# Interface replacements in a minibinder against a muconolactone isomerase domain

The target is a muconolactone isomerase domain-containing protein from Actinomycetes.

Target sequence: MAPHPGTTQTFMVVGTLRDDTDLAEFAALREDEHKQLEVLRSQGKIGAHYVSPARRTTFVEIVATDQEQVAETLATLPFARFFDADLYPLAPPDAR

Starting minibinder sequence: MTEVERLRERLIRLARELSPEERRAAAALLNEDQQHLVEQAAEYVDSERSGSSEEIMRRAKNDIIIFVELNEISAEQVAEAMERVARASR

Here is the predicted structure of the unmutated complex.
Amino acid sequence: MAPHPGTTQTFMVVGTLRDDTDLAEFAALREDEHKQLEVLRSQGKIGAHYVSPARRTTFVEIVATDQEQVAETLATLPFARFFDADLYPLAPPDAR
Amino acid sequence: MTEVERLRERLIRLARELSPEERRAAAALLNEDQQHLVEQAAEYVDSERSGSSEEIMRRAKNDIIIFVELNEISAEQVAEAMERVARASR
Repeated sequence: MAPHPGTTQTFMVVGTLRDDTDLAEFAALREDEHKQLEVLRSQGKIGAHYVSPARRTTFVEIVATDQEQVAETLATLPFARFFDADLYPLAPPDAR
Repeated sequence: MTEVERLRERLIRLARELSPEERRAAAALLNEDQQHLVEQAAEYVDSERSGSSEEIMRRAKNDIIIFVELNEISAEQVAEAMERVARASR
């Protein structure tokens, strides 16, 4: 039996900025975060990305086969350690 | 100094320049998330002037930093709204 790639799925990752975040370190890594997000986008690994800055919350779609792969993708982001992440597997869009 | 640091300083400067009425007028041009930034810039300035609470001042400064770092474009729109009100009032 030939290897079969896993079926990809979109996950919504809801990140809340941790209260103990070192803001100087956070600010210093912002450019690197943006660059890595572009890399991931070019690889088709992330989709929509939203922020609610007043709520210190981010929302990012990650395309992956499972939650372990989502965690691997998130770990490449410089901001990963600053956010508490909650993962929501998403059903395919209705009517599209 | 980075563009983000310049934007933070610009927001604080504008909060110093605007009266409470002008701050409310600027906030009226903005969405709820952006109104939070006006309020935090005002809180920072008002706490600085009164010398009343280092904790409040620190929290307001941190909220400004976080907002700008998470959404620079939206923060620029806040500064632009504050500038527009300042110009209209003078």

All structures and binding changes described here are computational predictions, not experimental observations.

## Binder helix 4

The first design takes the starting sequence as its parent and changes binder Phe67 to Tyr. Phe67 rests against target Pro53. Predicted affinity falls sharply, and the binder can no longer be placed reliably on the target. The site may not accommodate the added hydroxyl, but there are no dependable contacts to confirm this.

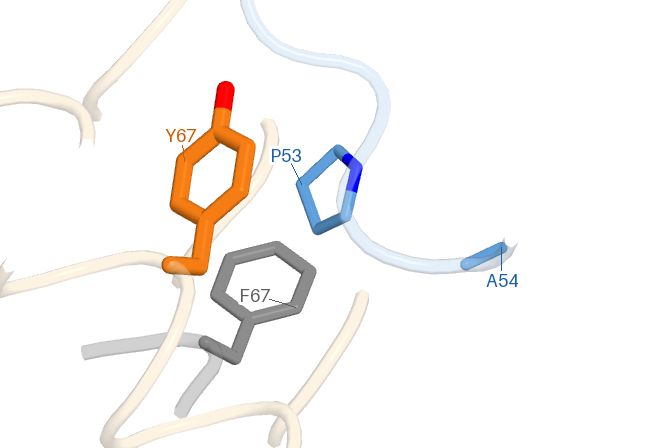
Phe67 to Tyr near target Pro53 and Ala54, with the old side chain gray, the new one orange and target residues blue. Here and below, any dashes link polar atoms that lie close in one sampled model; a bond that most other predictions lack is treated as absent in the text.

Binder Leu70 to Phe alters a residue lying against target Phe26, Pro53 and Arg56. The design comes out behind the parent in the prediction. The ring keeps those partners and also reaches target Leu17, Thr57, Thr58 and Phe83, while binder Asn71 loses contact with target Val51. The extra bulk probably fits only at some cost to the neighboring packing.

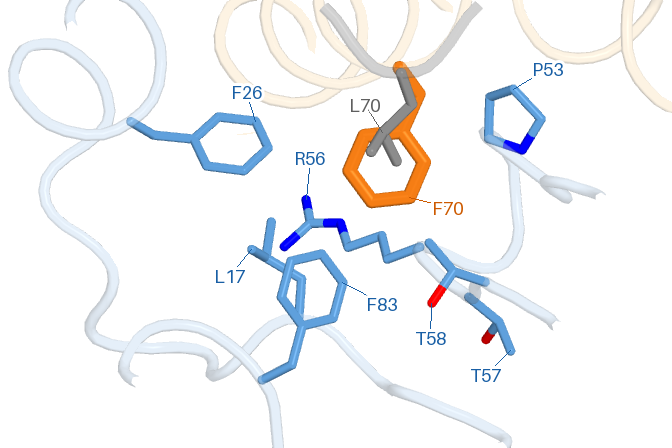
Leu70 to Phe among target Leu17, Phe26, Pro53, Arg56 and Phe83.

Binder Asp63 to Glu lengthens a side chain that forms a salt bridge with target Arg56. Predicted affinity is essentially unchanged, and Asp63 stays. Glutamate makes the same bridge, so the extra reach seems to add nothing.

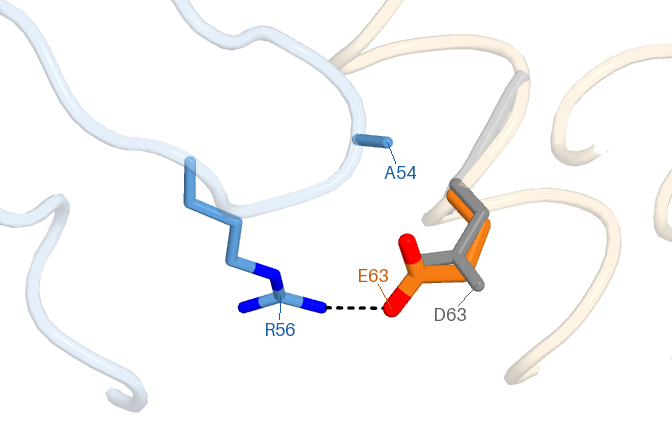
Asp63 to Glu with target Ala54 and Arg56.

Binder Phe67 to Leu exchanges the ring on target Pro53 for an aliphatic side chain. The replacement is computed to be strongly unfavorable. No trustworthy bound arrangement emerges, which suggests that hydrophobicity alone does not satisfy this position.

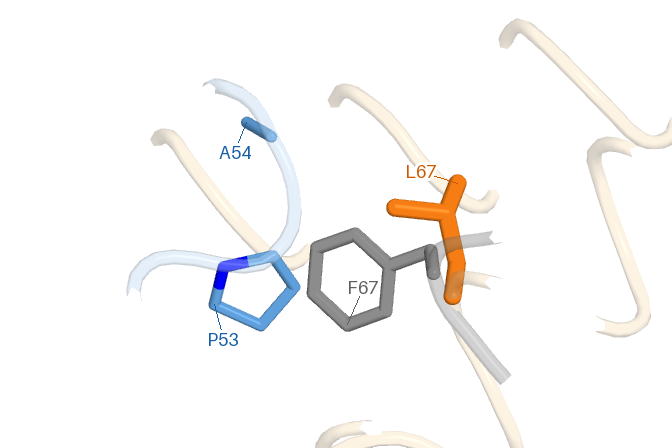
Phe67 to Leu beside target Pro53 and Ala54.

Binder Ile65 to Leu moves the branch point of a residue that only grazes target Leu23. The modelled interface deteriorates relative to the parent. Leucine actually sits more fully against Leu23, so the contacts do not explain the loss.

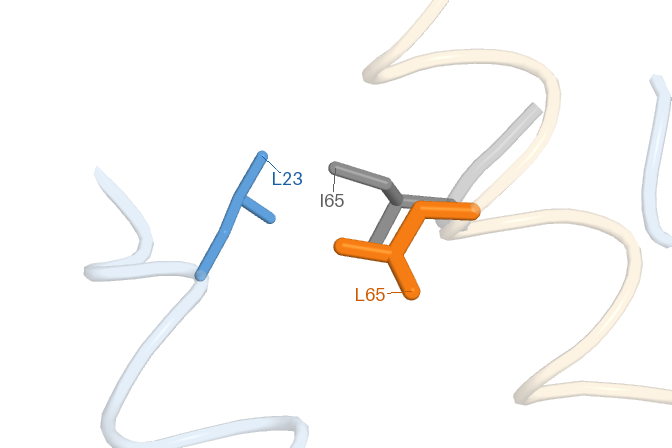
Ile65 to Leu next to target Leu23.

Binder Phe67 to Ile puts a beta-branched residue in place of the ring that meets target Pro53. Predicted affinity decreases steeply. As with leucine, the binding geometry becomes uncertain; a branched aliphatic shape may sit poorly against the proline.

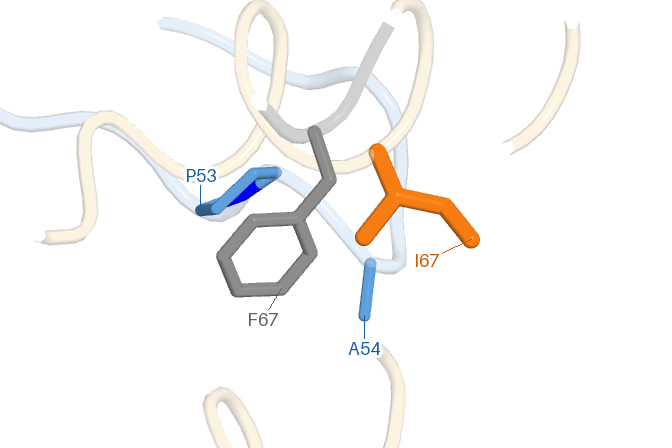
Phe67 to Ile, laid onto the parent's pose, with target Pro53 and Ala54.

Binder Glu69 to Phe replaces a residue that lies along target Phe26, Ala27 and Arg30 and holds Arg30 through a salt bridge and a backbone hydrogen bond. The design is computed to be unfavorable. Phenylalanine covers the same residues without the polar bonds, and binder Leu70 loses contact with target Phe26. The ring likely crowds its neighbor while offering too little in return.

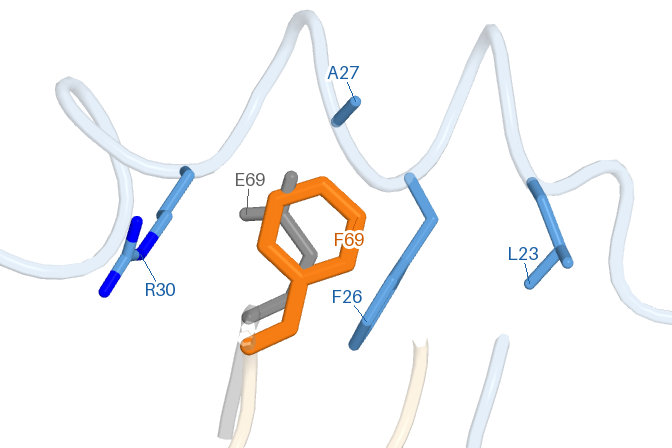
Glu69 to Phe with target Leu23, Phe26, Ala27 and Arg30.

## The loop after helix 4

Binder Asn71 to Ser shortens a loop residue that leans on Val51, in a target strand. Predicted affinity rises substantially, and this design becomes the parent. Serine only brushes target Val51 and Pro53, so added packing does not account for the gain. A small polar residue may suit the loop's conformation and let the surrounding interface settle.

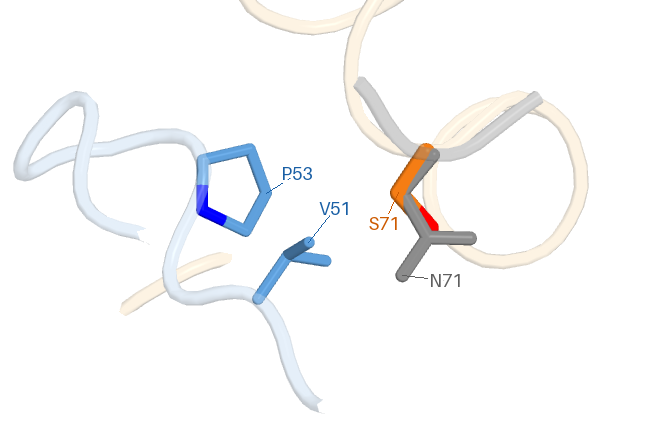
Asn71 to Ser near target Val51 and Pro53.

Binder Ser71 to Ala removes the hydroxyl from that light contact with target Val51 and Pro53. The design comes out far behind the new parent in the prediction. Alanine skims the same residues, but binder Asp33 loses its contact with target Pro53 and its hydrogen bonds to target Ser52 and the Ala54 backbone. Small size appears insufficient: the hydroxyl may help keep the binder aligned.

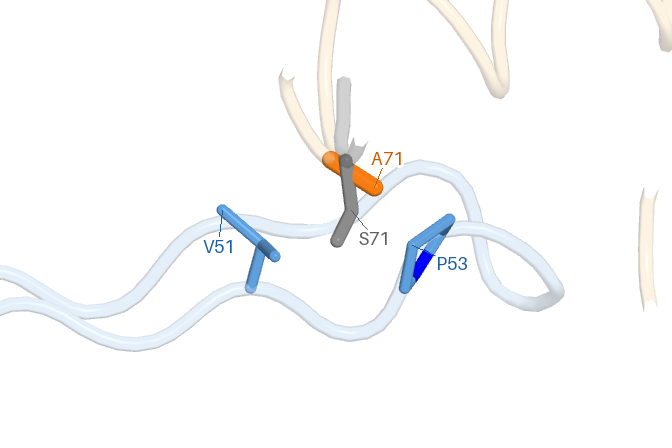
Ser71 to Ala near target Val51 and Pro53.

## The surface around target Phe26 and Pro53

Binder Leu70 to Ala trims the side chain that meets target Phe26, Pro53 and Arg56. The modelled interface deteriorates severely. The complex has no well-defined arrangement, plausibly because a methyl group cannot fill the space that leucine occupies.

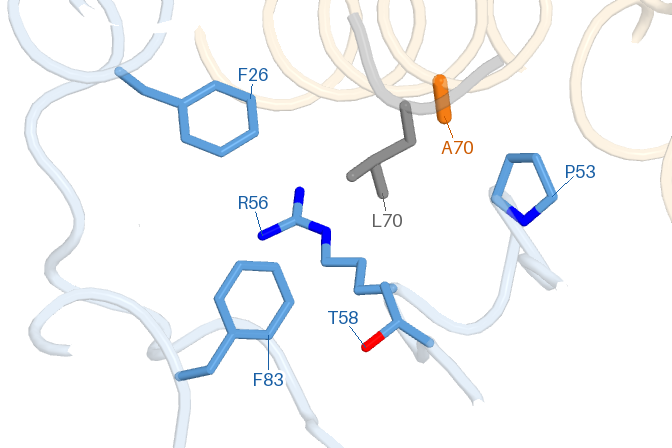
Leu70 to Ala among target Phe26, Pro53, Arg56, Thr58 and Phe83.

Binder Phe67 to Trp enlarges a ring that, in this parent, touches both Pro53 and Ala54 of the target. Predicted affinity falls by a wide margin. Tryptophan retains only Pro53, and binder Asp33 stops packing against Pro53 and Ala54. The indole probably pushes helix 3, which carries Asp33, out of position.

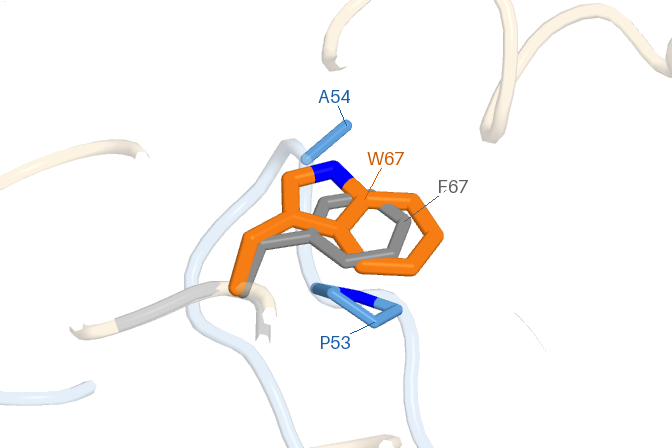
Phe67 to Trp beside target Pro53 and Ala54.

Binder Glu69 to Thr puts a short, neutral residue where glutamate contacts target Phe26 and Ala27 and bonds to Arg30. Predicted affinity increases, and the design becomes the parent, carrying both Thr69 and Ser71. The salt bridge and backbone hydrogen bond disappear, but threonine keeps the packing and adds target Phe79, while binder Val4 now meets target Ala27. Since phenylalanine loses the same bonds and comes out behind, compactness seems to matter, perhaps by allowing a closer approach to this largely nonpolar patch.

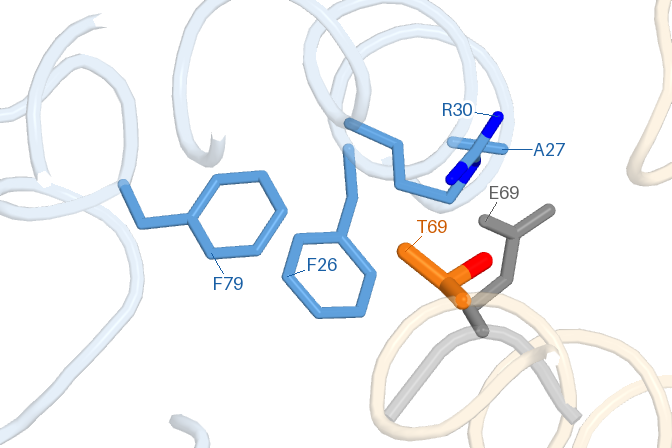
Glu69 to Thr with target Phe26, Ala27, Arg30 and Phe79.

Binder Phe67 to Ser removes the ring from target Pro53 and Ala54. The design is about level with the parent in the prediction, and Phe67 is retained. Serine makes only glancing contact with Pro53, and binder Asp33 loses its packing there. The ring thus looks dispensable in this parent, and the other replacements may suffer more from awkward shape than from lost contact. They are made in earlier parents, however, so the comparison is imperfect.

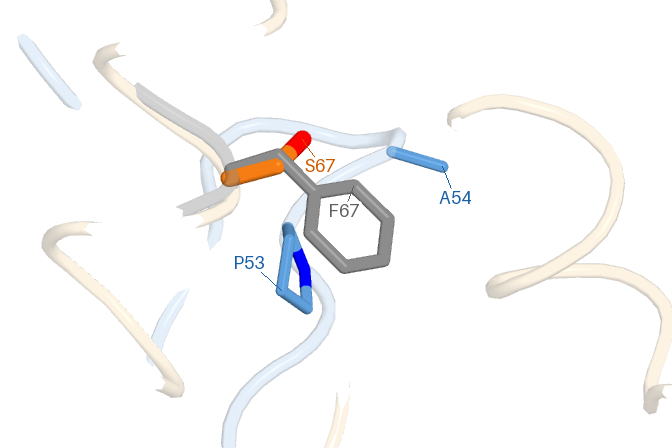
Phe67 to Ser beside target Pro53 and Ala54.

Binder Asp33 to Tyr changes the helix 3 residue that sits against target Pro53 and Ala54 and hydrogen bonds to the Ala54 backbone. The replacement is computed to be highly unfavorable. Tyrosine manages only a faint contact with target Ser52, while binder Phe67 loses Ala54 and binder Leu70 loses target Arg56. A short carboxylate suits the exposed backbone amides at the start of a helix, and the large ring probably both forfeits that bond and displaces its neighbors.

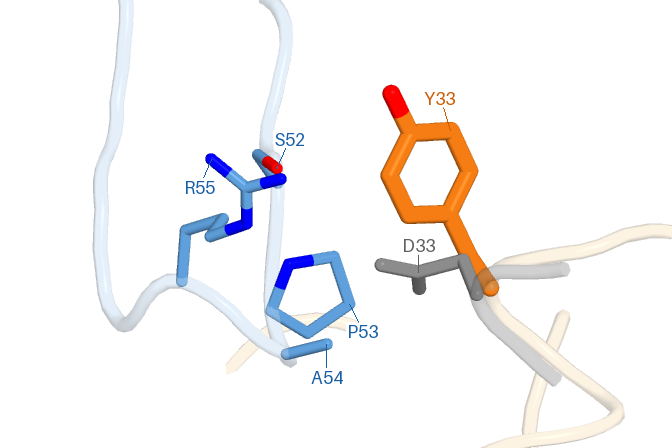
Asp33 to Tyr with target Ser52, Pro53, Ala54 and Arg55.

Binder Leu70 to Tyr introduces a polar aromatic residue where leucine nestles among target Phe26, Pro53 and Arg56. Predicted affinity decreases greatly. Tyrosine keeps these partners, adds target Val51, Thr57 and Phe83, and hydrogen bonds to the backbone of Arg56 and Thr57. Meanwhile, binder Asp33, Phe67 and Thr69 lose their contacts with target Pro53, Ala54 and Phe79, respectively. As with phenylalanine, a larger residue here seems to gain local contacts at the expense of the wider fit.

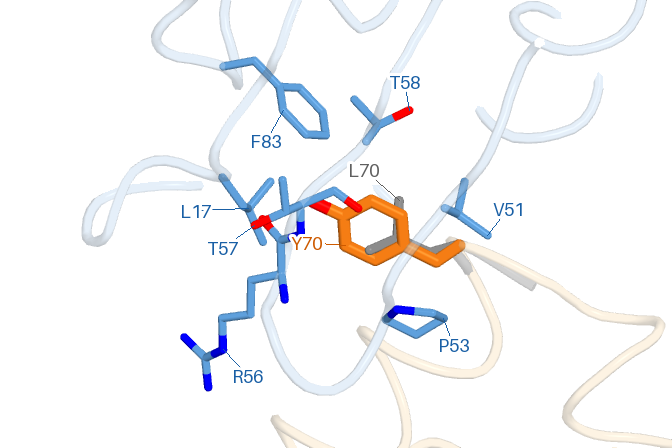
Leu70 to Tyr among target Val51, Pro53, Arg56, Thr57 and Phe83.

## Charged positions on helix 4

Binder Asp63 to Ser removes the charge that pairs with target Arg56. Predicted affinity holds roughly steady, and the parent is kept. Serine hydrogen bonds to Arg56 instead. Together with the glutamate result, this suggests that a polar partner is enough.

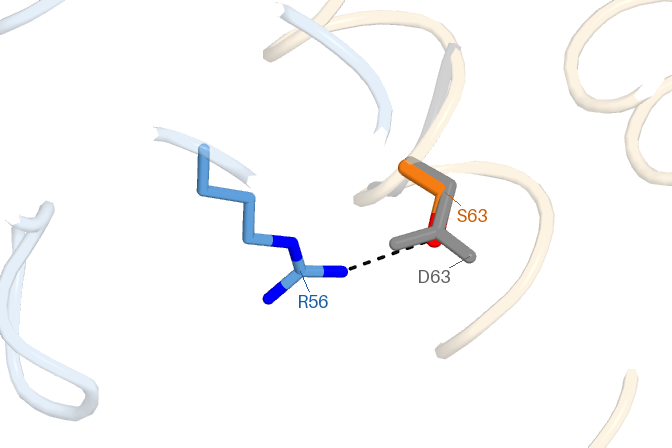
Asp63 to Ser with target Arg56.

Binder Arg59 to Lys conserves the charge at a position with no persistent target contact. The replacement is computed to be neutral and is not carried forward. Lysine likewise makes no lasting contact, which probably explains the tolerance, although binder Thr69 no longer reaches target Phe79.

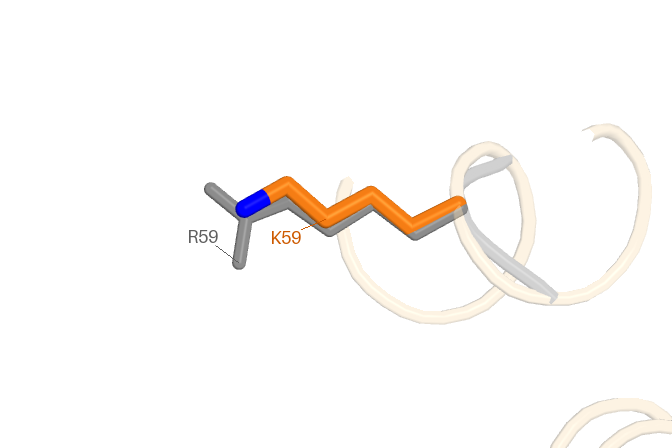
Arg59 to Lys, with no target residue close enough to be drawn.

## The whole interface

The best design carries Glu69 to Thr and Asn71 to Ser. It comes out far ahead of the start in the prediction, and its interface is modelled with confidence.

Best sequence: MTEVERLRERLIRLARELSPEERRAAAALLNEDQQHLVEQAAEYVDSERSGSSEEIMRRAKNDIIIFVTLSEISAEQVAEAMERVARASR

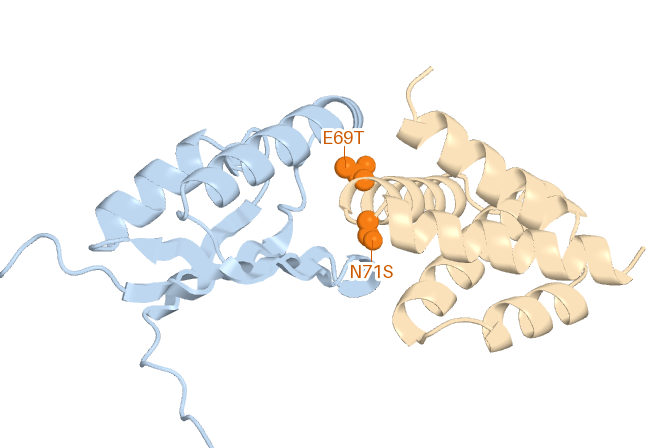
The final complex, with the target pale blue, the binder pale orange and the changed side chains, Thr69 and Ser71, as orange spheres.

The predictions favor a binder that lays closely fitted side chains from helix 4 across the target. Binder Ile66 covers target Leu17, Leu23 and Arg56, and binder Leu70 sits among Phe26, Pro53 and Arg56. Leucine is preferred at position 70 over both alanine and the aromatic residues tried. From helix 3, the short, acidic Asp33 engages the target Ala54 backbone. Binder Val4, His36, Asn62 and Glu72 add contacts with target Ala27, Ala54, Leu23 and Arg30, respectively, though these positions, like Ile66, are not varied.

The predictions also favor compact threonine at binder position 69, small polar serine at 71, and a polar partner for target Arg56 at 63. Position 67 accepts phenylalanine or, in the best design's background, serine. They disfavor Tyr, Trp, Leu and Ile at 67, leucine at 65, alanine at 71, and the rings tried at 33, 69 and 70. On this target, preserving the fit of neighboring residues appears to do more for predicted affinity than adding contacts with a larger side chain.